Scientist: What is the target, and where is its site?

Colleague: It is a PEP-utilising enzyme mobile domain-containing protein from Bacteroidales. The modelled site is mostly helical, mixing hydrophobic and polar residues. All structures and binding changes here are computed predictions, not experimental observations.

Scientist: The target sequence is: MTVRGTGVRGFAKGRAFVVRDCGQRNPFEDIPPGSILVAERLSLSDSTLIDFRNIVGLVVCEEDADGQVCVLAKGIGVPAIVGISDCLKEIVTGDRLLIWNLDVLVNPDLDTTIAYEKARSESDTQLSLNLPHSTYY

The starting binder, a nanobody, is: QLQLVESGGGLVQAGGSLRLSCTASGRSFFLGWFRQGPGKEREFVALIFVSDGTTYYADSVKGRFTISRDNAKNTLYLQMNSLKSEDTAVYYCAALSAGTPDEPASWYWGKGTRVTVSS

A model of the two together, with the target as the first chain:
């Protein structure tokens, strides 16, 4: 299944860690390494509770109207997809996810995963040739 | 190794102004301010991108607070105008570190400076 949003383009592969509305304890505790964080909404204030060592990407259902999710994603260096209506109906914790620019692929088959790895490798090569370096500018 | 030291907190009457300072050393993507009011969770106030000086504000302070940086002094400022009782909080200088291949980005915090706005 593929869903598309807006946000910060990039490539990420990981397991979904879905955060639902909870008021009992830190919902970001115990995120496994290599996770793609999936939430209904996410703020910069929420991000103070997150261990970014374990996060490779962000998926947020709500539109990023005030830009906080994209600011966070740029700061921690991961792709982020926002504005996926009802994304918690489509994604559950443990799902295998690929973030492919502005697309989220949920539980992709092997052929799709191979195509993703090729596209990621080609993008890394293109970025190396065109990488904006502070020393160049 | 990021070190953040705040100053400038105090008691001020509603409608007044106050300027917070933070000396920041080390490499970071963002410098900014968060605050924690009595019985509340820490909330975002303002940040500035180190690379280009772009600023971002929480809606609750937009138009009243101004974040700025003096690159020569490595000092971050928060100019707070038209203060309200709701602005009473401990204000924390914060940095999001520039990640490396060996060490991912992390939030770093000062000890905080108390601002009390009396009515």
């Amino acid at each position: 299944m593929t869903v598309r949003g807006t946000g910060v383009r990039g490539f990420a592969k990981g397991r979904a860690f879905v955060v639902r509305d909870c008021g009992q304890r830190n919902p970001f505790e115990d995120i496994p390494p290599g996770s793609i964080l999936v939430a209904e909404r996410l703020s910069l204030s929420d991000s103070t509770l997150i261990d970014f060592r374990n996060i490779v990407g962000l998926v947020v259902c709500e539109e990023d109207a005030d830009g906080q999710v994209c600011v966070l994603a740029k700061g921690i260096g991961v792709p982020a997809i926002v504005g996926i209506s009802d994304c918690l109906k489509e994604i559950v914790t443990g799902d295998r996810l690929l973030i492919w620019n502005l697309d989220v692929l949920v539980n992709p088959d092997l052929d799709t995963t191979i195509a993703y790895e090729k596209a990621r490798s080609e993008s890394d090569t293109q970025l190396s040739l065109n990488l904006p370096h502070s020393t160049y500018y | 190794q990021l070190q953040l030291v705040e100053s400038g907190g105090g008691l001020v009457q509603a409608g007044g102004s106050l300027r917070l300072s933070c000396t920041a050393s080390g490499r970071s993507f963002f410098l900014g301010w968060f605050r924690q009011g009595p019985g509340k969770e820490r909330e975002f106030v303002a940040l500035i991108f180190v690379s280009d000086g772009t600023t971002y504000y929480a809606d609750s302070v937009k138009g009243r607070f101004t974040i700025s940086r003096d690159n020569a002094k490595n000092t971050l400022y928060l100019q707070m105008n038209s203060l309200k009782s709701e602005d009473t909080a401990v204000y924390y200088c914060a940095a999001l570190s520039a990640g490396t291949p060996d060490e991912p980005a992390s939030w770093y915090w000062g000890k905080g400076t108390r601002v009390t706005v009396s009515s």

Numbering is sequential along each chain, with no antibody scheme, and the parent is the best design so far. Does binding get worse or better with Tyr56Ser plus Ala105Ile?

Colleague: Far worse, the model predicts. The parent's Tyr56 rests on target Gly67 and Val71, and its Ala105 meets target Ile76. The variant has no reliable pose. Serine may remove useful surface, or isoleucine may crowd its neighbour, but the effects cannot be separated.

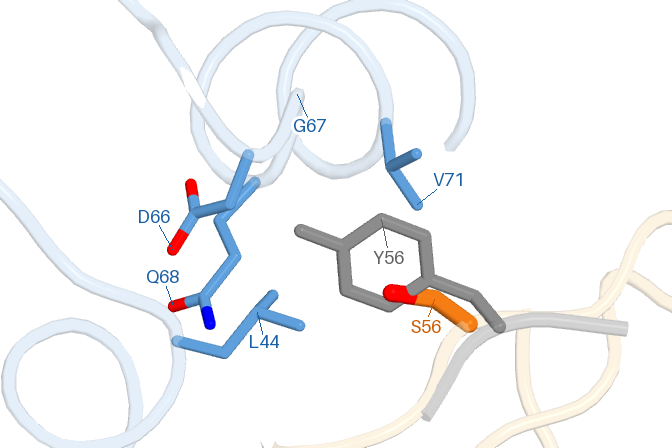
Tyr56Ser near target Gly67 and Val71, with the old side chain gray, the new one orange and target residues blue. Here and below, any dashes link polar atoms that lie close in one sampled model; a bond that most other predictions lack is treated as absent in the text.

Scientist: What is the net effect of Leu96Phe?

Colleague: A predicted loss in binding. Binder Leu96 sits against target Phe52, Gly75 and Ile76. Phenylalanine is also hydrophobic, but its larger, rigid ring may fit poorly in this parent. The variant's placement is too uncertain to tell.

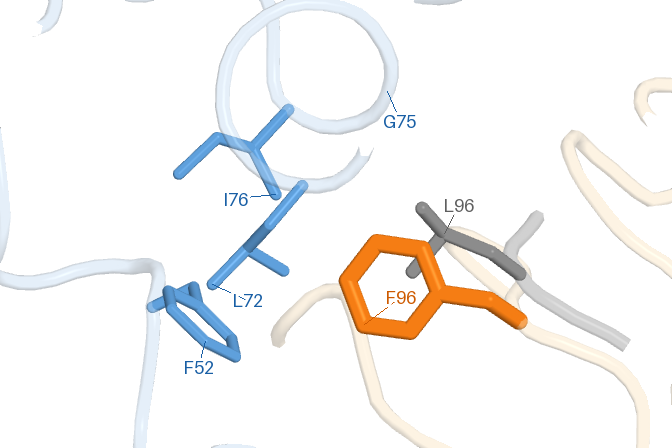
Leu96Phe beside target Phe52, Leu72, Gly75 and Ile76.

Scientist: Would Ser97Arg with Pro104Ser bind more weakly than the parent, or more strongly?

Colleague: More weakly, by prediction. Binder Ser97 has no consistent partner, while Pro104 leans on target Arg53. No dependable pose emerges, so the cost could come from losing proline's contact and rigidity, adding a bulky charge, or both.

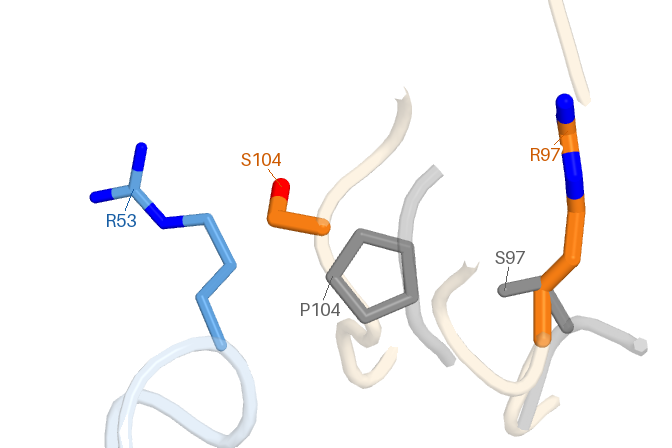
Ser97Arg and Pro104Ser with target Arg53.

Scientist: Describe how the Leu96Gln variant binds compared with the parent.

Colleague: It is expected to bind far more weakly, and cannot be placed with confidence. Leucine offers a nonpolar surface to target Phe52, Gly75 and Ile76. Burying glutamine's amide there would probably mean shedding water without gaining hydrogen bonds in return.

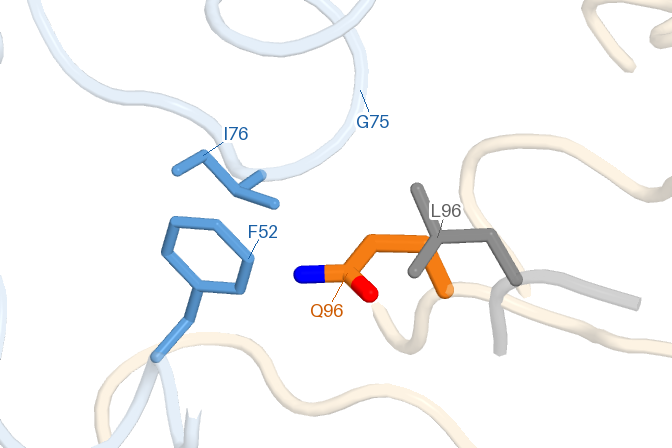
Leu96Gln beside target Phe52, Gly75 and Ile76.

Scientist: Tyr56Gln with Pro104Asn binds about as well as the parent. True or false?

Colleague: False; predicted binding is worse. The edits remove the aromatic ring facing target Gly67 and Val71 and the proline facing target Arg53. Flexible amides may replace those surfaces poorly, though the new contacts are unresolved and neither edit can be singled out.

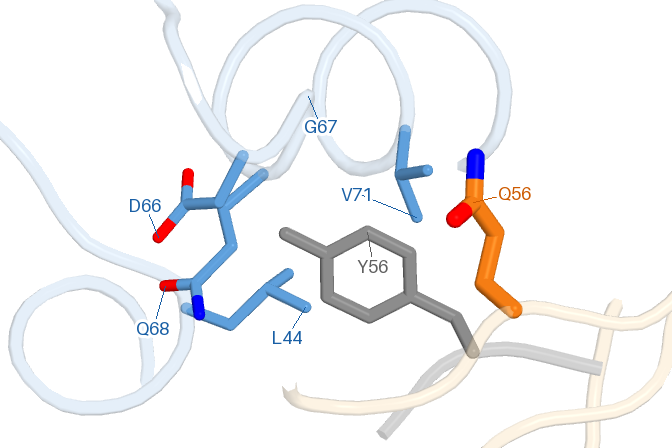
Tyr56Gln near target Asp66, Gly67 and Val71.

Scientist: Identify the impact of Trp107Tyr on binding strength.

Colleague: Computed binding strength increases, and this variant becomes the parent. Binder Trp107 hydrogen-bonds to target Ser47 and lies against Phe52. Tyrosine keeps both interactions and also fits closely against target Ser47 and Thr48. A smaller ring tipped with a hydroxyl seems suited to this junction of polar and aromatic surface.

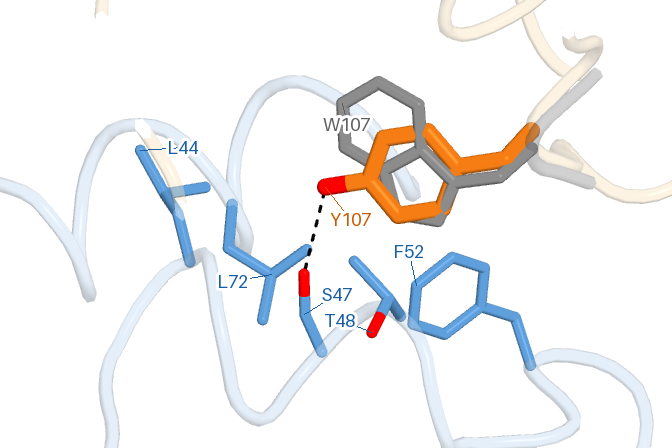
Trp107Tyr among target Ser47, Thr48 and Phe52.

Scientist: On that parent, does binding get worse or better with Leu96Phe plus Thr100His?

Colleague: Better, according to the model, and both edits carry forward. Binder Phe96 retains target Phe52 and Gly75 and trades Ile76 for Leu72. Binder Thr100 only grazes target Ser134 and Thr135, and His100 has no lasting contact. Elsewhere, binder Gly99 gains a hydrogen bond to target Gly75, backbone to backbone, while binder Leu47 leaves target Val71.

Since Leu96Phe alone hurts the starting design, context appears to matter. Tyr107 may leave room for the ring, or His100 may help reshape the loop.

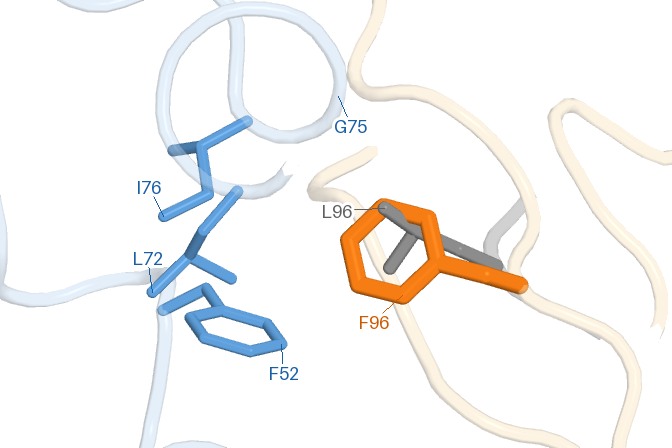
Leu96Phe with target Phe52, Leu72, Gly75 and Ile76.

Scientist: What is the net effect of now making Tyr107Trp?

Colleague: A large loss in predicted binding. Tyrosine's fit against target Ser47, Thr48 and Phe52 gives way to an uncertain pose. Binder positions 96 and 107 both touch target Phe52, so phenylalanine and tryptophan together may be too crowded.

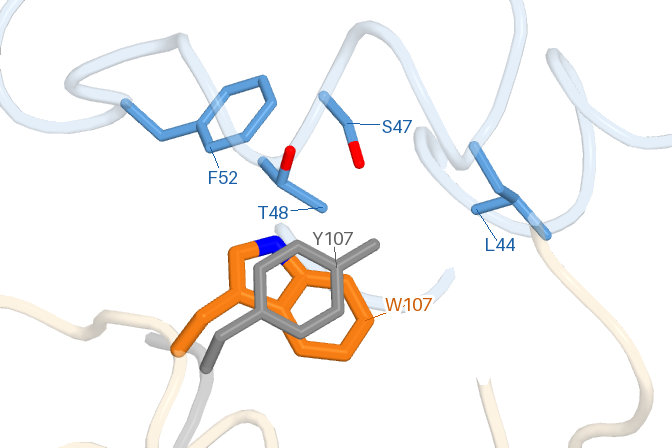
Tyr107Trp near target Ser47, Thr48 and Phe52.

Scientist: Would Tyr56Asp with Phe96His bind more weakly or more strongly?

Colleague: Much more weakly, the prediction says, with no trustworthy pose. The parent's Tyr56 covers target Val71, and its Phe96 meets target Phe52, Leu72 and Gly75. Both replacements bring polarity to largely nonpolar surfaces, and aspartate might also be repelled by target Asp66. Either edit could be responsible.

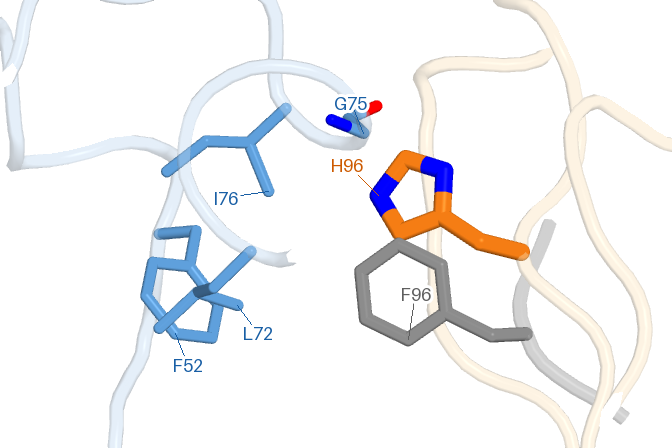
Phe96His beside target Phe52, Leu72 and Gly75.

Scientist: Describe how Pro104Ser alone compares with the parent.

Colleague: Modelled binding is far weaker. Proline presses against target Arg53, whereas serine merely brushes Phe52 and Arg53, and the binder shifts. Its Leu47 picks up target Val71, and its Phe96 moves from target Leu72 to Ile76. Binder Phe29 loses target Lys74, and binder Gly99 loses its backbone bond to target Gly75. Proline restricts backbone motion, so it plausibly holds the whole loop in position.

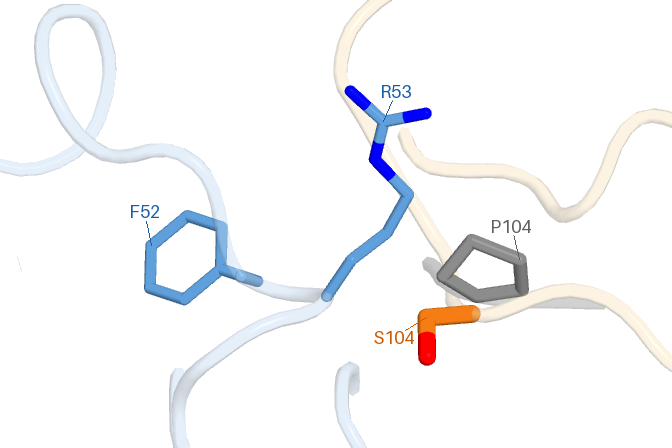
Pro104Ser with target Phe52 and Arg53.

Scientist: The Tyr107Phe variant and the parent bind about equally. True or false?

Colleague: False; the variant is predicted to bind far worse. Phenylalanine keeps the ring but lacks the hydroxyl, so its side chain cannot hydrogen-bond to target Ser47. Its placement is unresolved, but so large an effect from so small an edit suggests that bond matters.

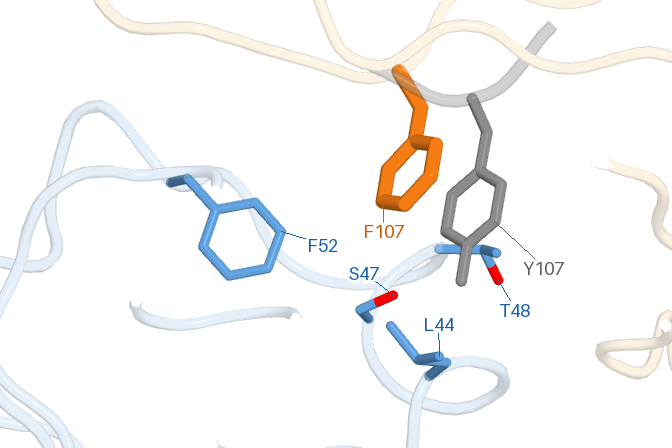
Tyr107Phe among target Ser47, Thr48 and Phe52.

Scientist: Identify the impact of Phe49Val.

Colleague: Predicted binding strength increases, making this the new parent. Binder Phe49 rests on target Val71, which the smaller valine hardly reaches. Around it, binder Phe29 takes over from Phe30 against target Val71, binder Leu47 meets target Leu44, and binder Tyr56 reaches target Gly67. Removing bulk may let these neighbours settle better, even as the edited residue gives up contact.

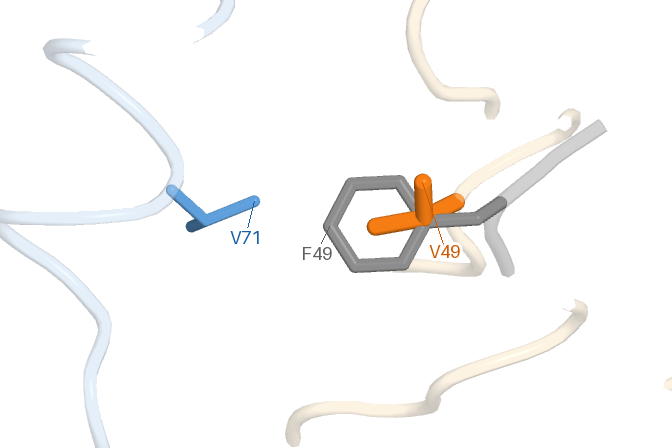
Phe49Val beside target Val71.

Scientist: Does binding get worse or better with Leu47Phe?

Colleague: Far worse, as modelled. Binder Leu47 touches target Leu44, and phenylalanine keeps that contact and adds Gln68. Binder Phe30 regains target Val71, and binder Tyr56 hydrogen-bonds to the backbone of target Asp66. However, binder Phe29 loses target Val71 and Lys74, and binder Phe44 loses target Gln68. The ring may displace its neighbours, but these exchanges do not clearly explain so large a drop.

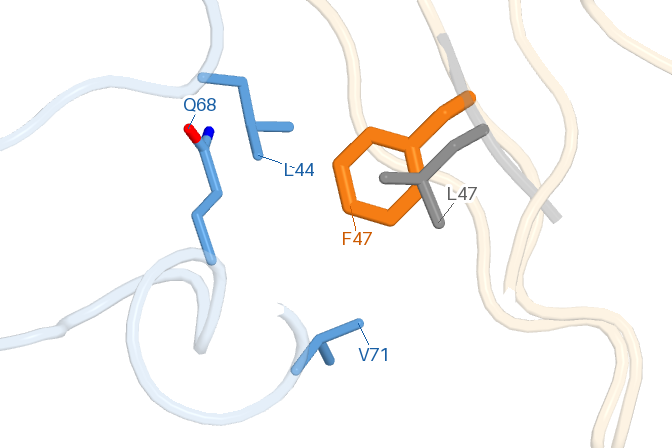
Leu47Phe near target Leu44, Gln68 and Val71.

Scientist: What is the net effect of Tyr107Leu?

Colleague: A large computed loss in binding, with no dependable pose. Leucine offers neither tyrosine's hydrogen bond to target Ser47 nor its flat ring against Thr48 and Phe52. Hydrophobicity alone appears insufficient here.

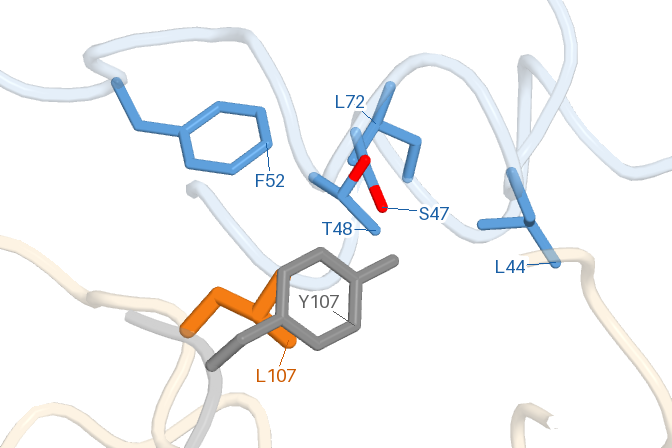
Tyr107Leu with target Ser47, Thr48 and Phe52.

Scientist: Would Phe96His with Tyr107Phe bind more weakly than the parent, or more strongly?

Colleague: Far more weakly, by prediction. The edits put a polar ring where Phe96 meets target Phe52, Leu72 and Gly75, and remove the hydroxyl facing target Ser47. The resulting contacts are uncertain. Tyr107Phe is already very damaging alone in an earlier parent, so histidine's share is unknown.

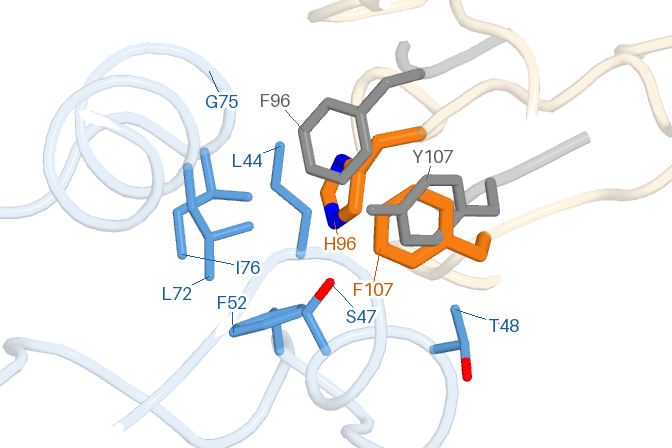
Phe96His and Tyr107Phe among target Ser47, Thr48, Phe52 and Leu72.

Scientist: Which design is best overall?

Colleague: The one carrying Phe49Val, Leu96Phe, Thr100His and Trp107Tyr. It is predicted to bind far better than the start, and its interface is modelled with confidence.

Its sequence is: QLQLVESGGGLVQAGGSLRLSCTASGRSFFLGWFRQGPGKEREFVALIVVSDGTTYYADSVKGRFTISRDNAKNTLYLQMNSLKSEDTAVYYCAAFSAGHPDEPASYYWGKGTRVTVSS

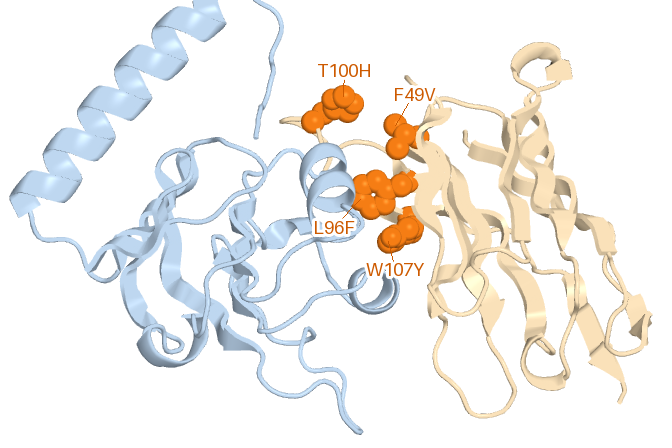
The whole final complex, with the target pale blue, the binder pale orange and side chains that differ from the start as orange spheres.

Scientist: What does this target want from a binder?

Colleague: The predictions favor tyrosine at binder position 107, combining a hydrogen bond to target Ser47 with a ring against Thr48 and Phe52. They favor a hydrophobic residue at 96, with phenylalanine succeeding alongside Tyr107 and His100. Proline is preferred at 104, where it meets target Arg53 and may support the loop's backbone bond to target Gly75.

Near target Leu44 and Val71, modest size does better: leucine at binder position 47 and valine at 49. Binder Tyr56 looks worth keeping, though it is only replaced together with other edits. Binder Phe29, Phe34, Phe44, Ala105 and Trp109 supply further packing, but their individual importance is untested.

The predictions argue against phenylalanine at 47 or 49, glutamine and possibly histidine at 96, serine at 104, and tryptophan, phenylalanine or leucine at 107.